The target is an SH3 domain-containing protein from Rhodobacterales, and the sequence used here may represent just one domain of it.

Target sequence: MKRLACLLVLLALPAAAQDLRHPALYDVAGVEADDVLNLRAGPTVDQPVIGTLAPDAEDVEVVRINESGTWGLVARPEGRGWASLAFLQRQPAFEEGTLPRPLYCSGTEPFWSLSLLPDGQATLSEPGSPDVPLTETWSGKPEGRLGTTFGITLSAPDGRATAIVEREMCSDGMSDRPYGFAVEVLLQGGTAPRLLSGCCSLAR

Starting nanobody sequence: QVQLVESGGGLVQAGGSLRLSCAASGFTLSIYPTAWYRQAPGKEREWVAAIGGSNNNAKYADSVKGRFTISRDNAKNTVYLQMNSLKPEDTAVYYCYVHSDGDYWGQGTQVTVSA

The site is mostly loops, including the target's Pro77 and Glu78, Thr108 to Phe111, Pro127 and Gly128, Met174 to Asp176, and Arg204. Strands contribute Ser106, Gly107, Trp112 and Ser113. Both chains are numbered sequentially, without an antibody numbering scheme.

All structures and binding outcomes here are computed, and none has been measured. Each step makes swaps in the binder and is compared with the current lead, initially the starting nanobody.

## Step 1: Positions 32 and 97

Swapping Y32M in CDR1 and Y97M in CDR3 makes the modelled interaction much weaker. The binder's Tyr32 rests against the target's Pro77, which methionine only grazes, and neighbouring Ile31 loses Pro77 too. Met97 still reaches the target's Phe111 and Pro127, but a flexible chain may fit them less well than a flat ring. Either swap could be responsible.

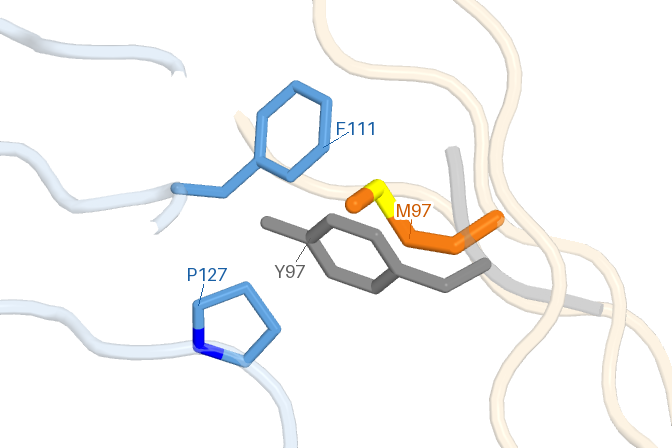
Y97M beside the target's Phe111 and Pro127, with the old side chain gray, the new one orange and target residues blue. Only one of the repeated predictions is pictured each time, with dashes for its possible hydrogen bonds; the description keeps to bonds found in a majority of the models.

## Step 2: Positions 31 and 32

I31H and Y32L, both in CDR1, are predicted to boost binding. Ile31 offered only packing, against the target's Pro77 and Glu78. His31 keeps Glu78 and hydrogen-bonds to the target's Asp176, including backbone to backbone, while Leu32 lies against Glu78 where tyrosine met Pro77. A polar ring plausibly suits these acidic loops, though the swaps share the credit. This design becomes the current lead.

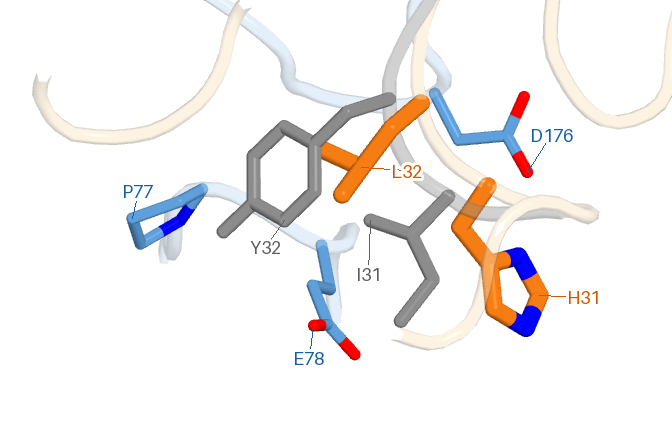
I31H and Y32L near the target's Pro77, Glu78 and Asp176, with the old binder laid onto the new pose.

## Step 3: Positions 50 and 103

With A50L in CDR2 and D103Y in CDR3, predicted binding falls sharply, and the model cannot place the binder reliably. In the lead, Ala50 sits against the target's Phe111, where leucine may be too bulky. Asp103 only brushes the target's Ser125, but its replacement could matter too.

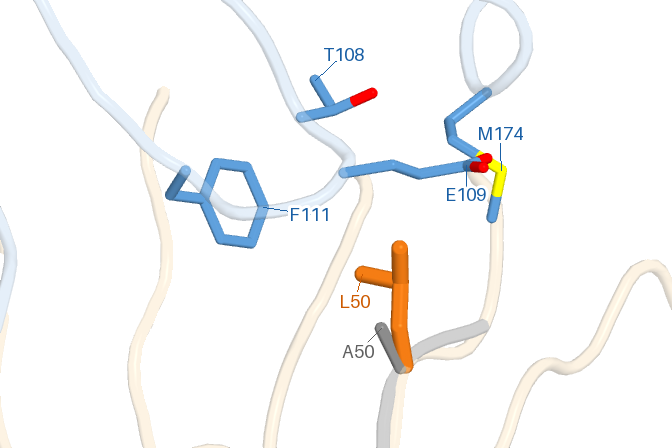
A50L with the target's Thr108, Glu109, Phe111 and Met174.

## Step 4: Positions 53 and 101

The modelled interaction gets far weaker with G53Y in CDR2 and D101Q in CDR3. Tyr53 keeps glycine's backbone hydrogen bond to the target's Met174 and adds packing on Ser175 and Asp176. However, the binder's Ser54 and Asn55 lose their hydrogen bonds to that loop, perhaps displaced by the ring. Gln101 retains the target's Arg204 but loses Pro77, and it lacks aspartate's complementary charge.

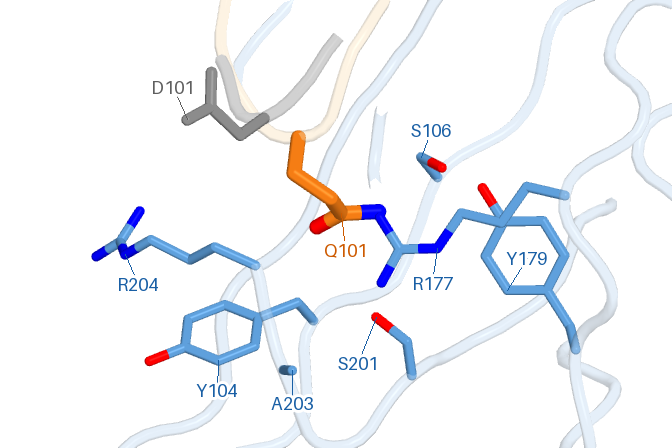
D101Q with target residues including Tyr104, Ser106 and Arg204.

## Step 5: Positions 31 and 54

H31I in CDR1 and S54E in CDR2 are predicted to diminish binding severely, leaving no dependable pose. Both original side chains hydrogen-bond to the target's Asp176. Isoleucine's side chain cannot do that, and glutamate would bring a like charge close. Since the starting nanobody docks with Ile31, glutamate is the likelier culprit, though it is not tested alone.

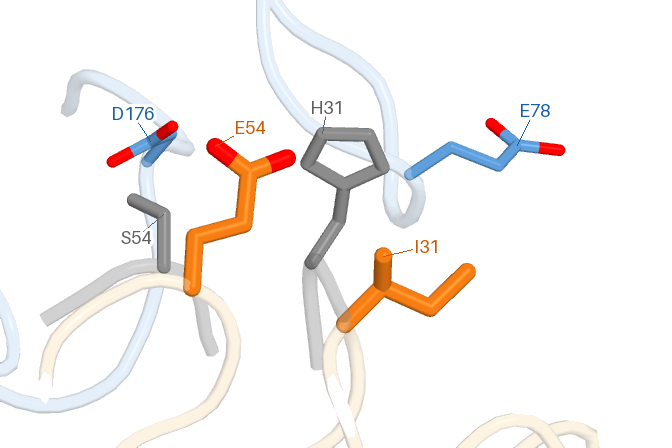
H31I and S54E near the target's Glu78 and Asp176.

## Step 6: Positions 54 and 97

S54G and Y97G bring a large drop in predicted binding, with no convincing placement of the binder. Glycine removes both the serine hydroxyl facing the target's Asp176 and the tyrosine ring against Phe111 and Pro127. Lost contact and a looser backbone could each contribute.

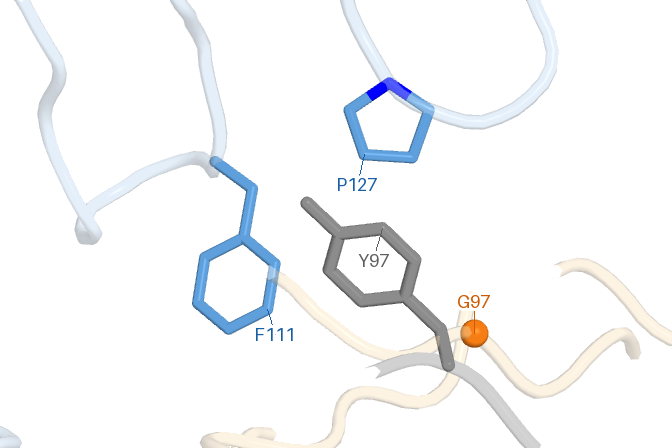
Y97G beside the target's Phe111 and Pro127.

## Step 7: Positions 26 and 53

G26E in CDR1 and G53N in CDR2 leave the modelled interaction essentially unchanged. Position 26 goes from skimming the target's Glu78 to having no lasting contact. Asn53 keeps the backbone bond to Met174, packs on Met174 and Asp176, and hydrogen-bonds to Asp176, while the binder's Ser54 loses its own bonds there. This looks like an even trade, and the lead stays.

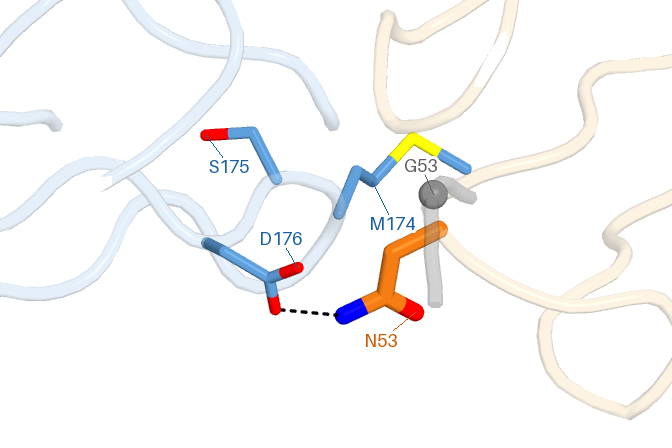
G53N against the target's Met174, Ser175 and Asp176.

## Step 8: Positions 27 and 28

Introducing F27Y and T28Y in CDR1 is predicted to diminish binding greatly. Thr28 hydrogen-bonds to the target's Glu78, which Phe27 just brushes, and neither tyrosine holds a contact with the target. The binder's Leu32 also shifts from Glu78 to Pro77. Threonine's short reach may suit this acidic side chain better than a long ring does.

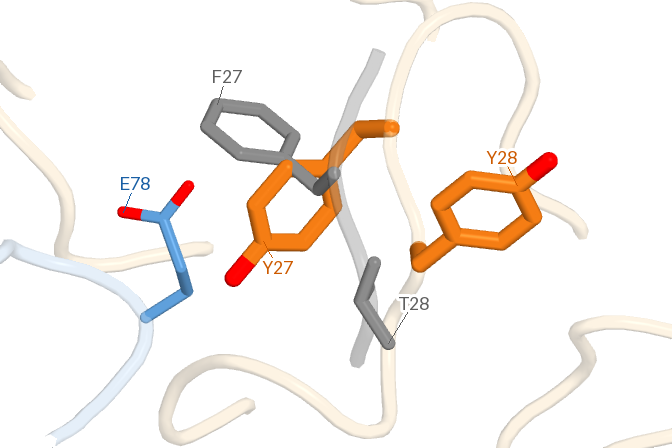
F27Y and T28Y near the target's Glu78.

## Step 9: Positions 50 and 103

Pairing A50G with D103Y makes the modelled interaction much weaker, and no trustworthy pose emerges. Glycine removes the methyl group that meets the target's Phe111. It is tempting to conclude that position 50 needs exactly alanine, but step 3 also contains D103Y, which could explain both results despite Asp103's marginal contact.

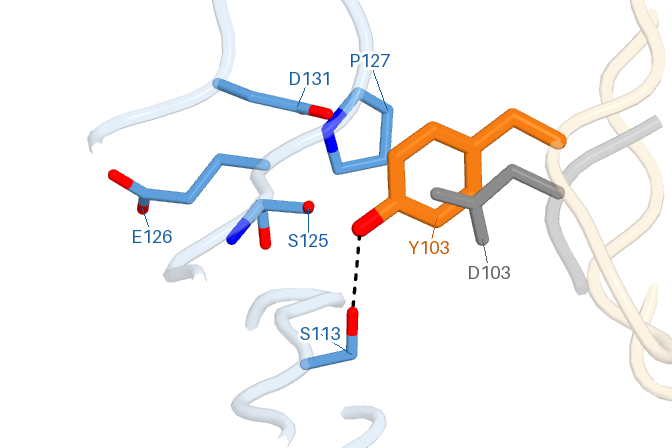
D103Y near the target's Ser113, Ser125, Glu126, Pro127 and Asp131.

## Step 10: Positions 28 and 101

Predicted binding drops steeply with T28L and D101G, and the binder's position becomes uncertain. Leucine lacks the hydroxyl that threonine offers the target's Glu78, while glycine removes the side chain lying against Pro77 and Arg204. Each probably gives up a useful contact, but their effects cannot be separated.

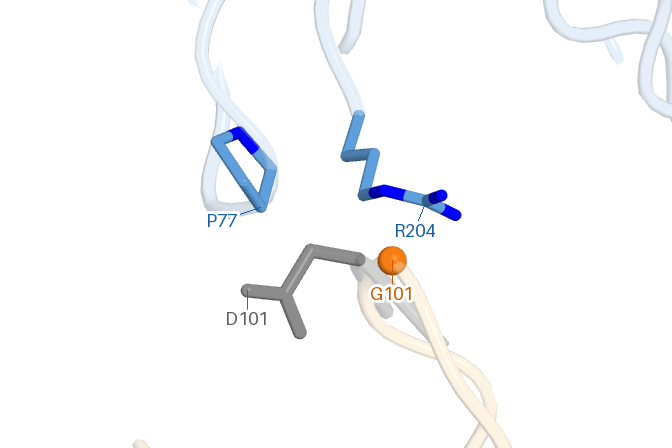
D101G near the target's Pro77 and Arg204.

## Step 11: Positions 55 and 101

The modelled interaction gets weaker with N55L in CDR2 and D101Y in CDR3. Asn55 hydrogen-bonds to the backbone of the target's Gly173, whereas leucine merely grazes Asp176. Tyr101 keeps Arg204 and exchanges Pro77 for the target's Tyr104. The new packing apparently fails to repay the lost hydrogen bond, the lost charge, or both.

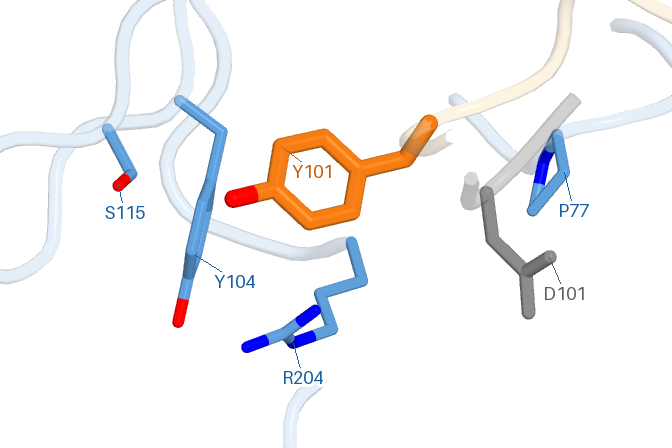
D101Y among the target's Pro77, Tyr104, Ser115 and Arg204.

## Step 12: Positions 32 and 54

L32Y and S54R are predicted to diminish binding. Tyr32 adds the target's Pro77 to the Glu78 contact that leucine had, and Arg54 replaces serine's hydrogen bonds to Asp176 with packing and a salt bridge. These contacts look favourable and do not explain the decline. One possibility is that an exposed salt bridge gains too little to pay for immobilising arginine.

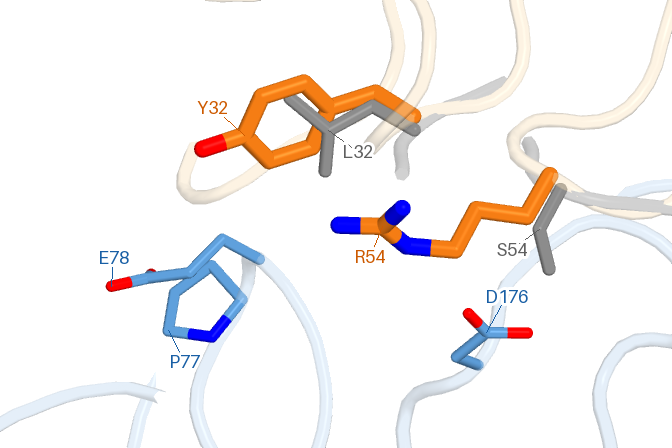
L32Y and S54R with the target's Pro77, Glu78 and Asp176.

## Step 13: Positions 100 and 101

Two CDR3 swaps, S100G and D101N, weaken the modelled interaction considerably. Gly100 loses serine's faint contact with the target's Pro77, while Asn101 still meets Pro77 and Arg204. Elsewhere, the binder's Leu32 loses Glu78 and Trp47 loses Phe111. Asparagine is close to aspartate in shape, so charge may matter here, although glycine could also loosen the loop.

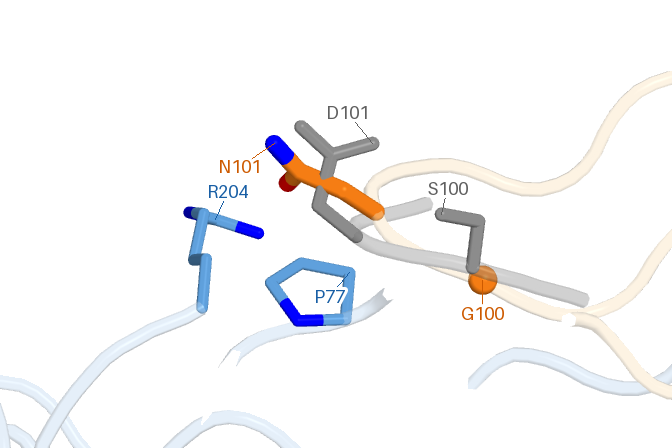
S100G and D101N near the target's Pro77 and Arg204.

## Step 14: Positions 52 and 99

With G52P in CDR2 and H99R in CDR3, the modelled interaction gets stronger. Pro52 packs against the target's Met174, which glycine hardly reached, and may stiffen the loop. The binder's Ser54 trades its Asp176 bonds for a backbone bond to Met174 and packing on Ser175.

Arg99 keeps histidine's contact with the target's Phe111, but replaces a hydrogen bond to Ser106 with bonds to the backbone of Gly107 and Trp112. Its long reach and hydrogen-bond donors seem well matched to backbone carbonyls. Either swap may drive the gain, and both pass into the new lead.

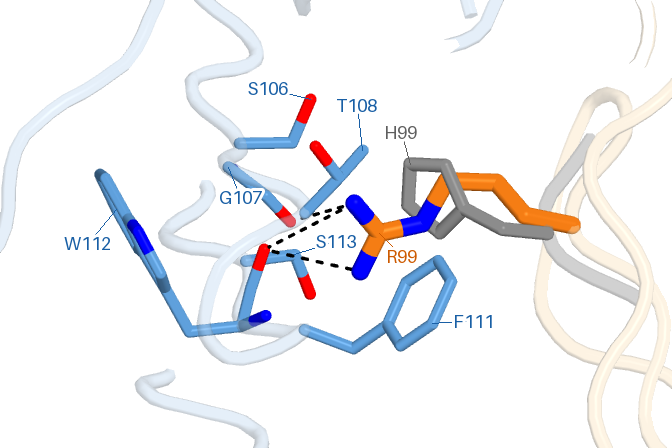
H99R with the target's Ser106, Gly107, Thr108, Phe111, Trp112 and Ser113.

## Step 15: Positions 32 and 59

L32M in CDR1 and K59R in CDR2 lower predicted binding. Met32 keeps the target's Glu78 but loses Pro77, which leucine also contacts in the current lead. Arg59 preserves lysine's salt bridge to Glu109 and adds packing on Met174. The visible loss is at position 32, echoing step 1, though arginine cannot be cleared.

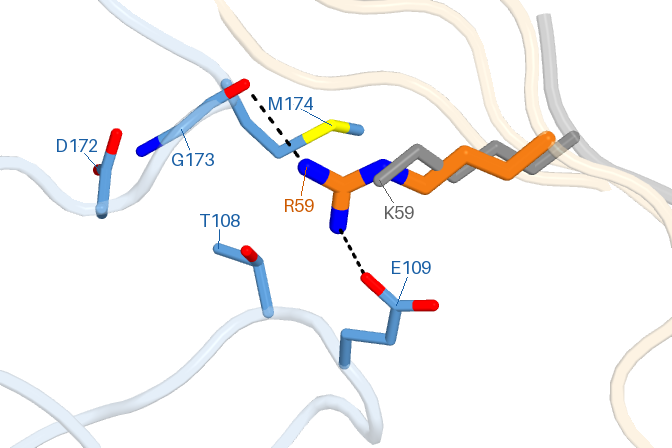
K59R near the target's Thr108, Glu109, Asp172, Gly173 and Met174.

## Step 16: Positions 52 and 54

The CDR2 swaps P52V and S54D make the modelled interaction far weaker. Valine still touches the target's Met174, but Asp54 loses serine's backbone bond to Met174 and its packing on Ser175, and sits close to the like-charged Asp176. The binder's Arg99 also loses Phe111. Repulsion would fit step 5 as well, though losing proline's rigidity may contribute.

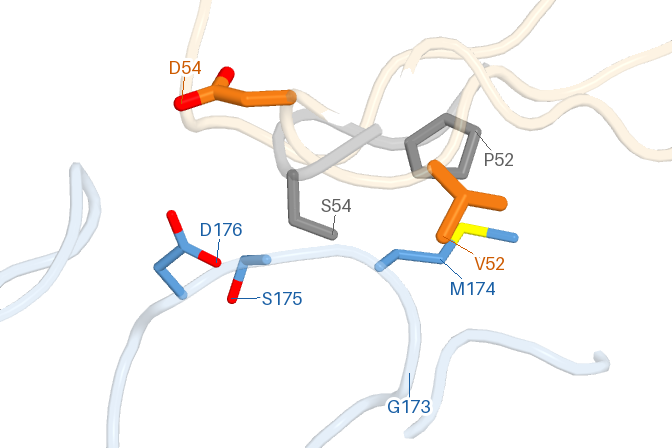
P52V and S54D beside the target's Gly173, Met174, Ser175 and Asp176.

## Step 17: Positions 97 and 99

Y97F and R99L, both in CDR3, are predicted to diminish binding. Phe97 meets the target's Phe111 and Pro127 just as tyrosine does. Leu99 also keeps Phe111, but cannot make arginine's hydrogen bonds to the backbone of Gly107 and Trp112. Those bonds are the more evident loss, although tyrosine's hydroxyl disappears at the same time.

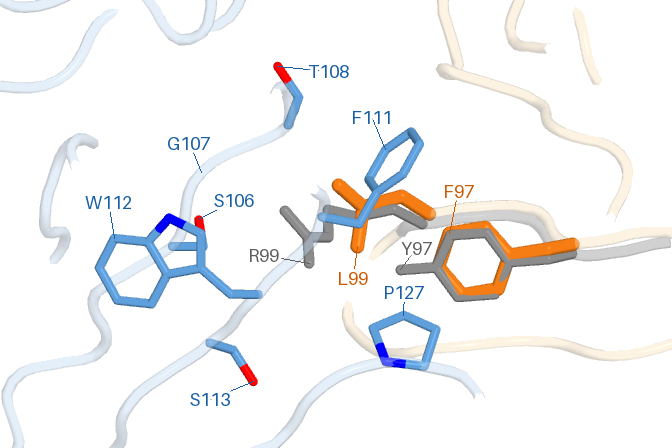
Y97F and R99L with target residues including Gly107, Phe111, Trp112 and Pro127.

## What this target wants from a binder

The best design is the lead from step 14, carrying I31H, Y32L, G52P and H99R. It has a confidently modelled interface and is predicted to bind far more strongly than the starting nanobody.

Final sequence: QVQLVESGGGLVQAGGSLRLSCAASGFTLSHLPTAWYRQAPGKEREWVAAIPGSNNNAKYADSVKGRFTISRDNAKNTVYLQMNSLKPEDTAVYYCYVRSDGDYWGQGTQVTVSA

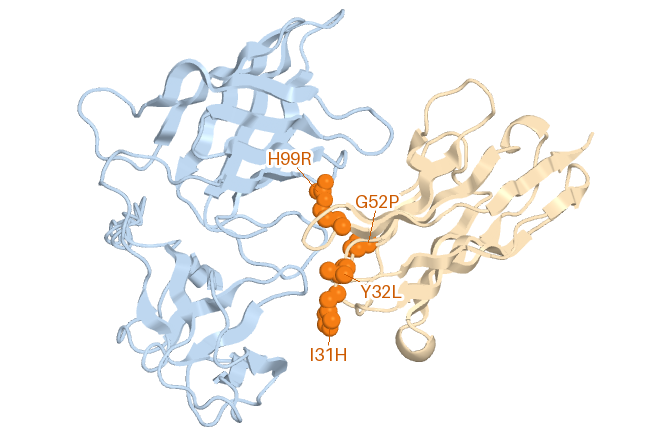
The whole final complex, with the target pale blue, the binder pale orange and side chains that differ from the start shown as orange spheres.

Because swaps come in pairs, preferences at single positions remain inferences. The predictions favour a nonpolar core, with the binder's Pro33, Ala35, Ala50 and aromatic Tyr97 against the target's Phe111. Tyr97 also joins framework Tyr37 and Trp105 against the target's Pro127. Beside this core, they favour arginine at 99, which combines packing with hydrogen bonds to the target's backbone.

Along the target's Met174 loop, the preferred binder has proline at 52, glycine or perhaps asparagine at 53, and small, uncharged serine at 54, with backbone bonds from 53 and 54 to Met174. At the edges, the predictions favour His31 and Leu32 by the target's Glu78, short polar residues at 28 and 55, Lys59 opposite Glu109, and Asp101 beside Arg204.

They argue most consistently against acidic side chains at 54, near the target's Asp176, and against replacing Asp101. Methionine at 32, loss of the ring at 97, and tyrosine at 28, 53 or 103 also appear only in designs with weaker predicted binding.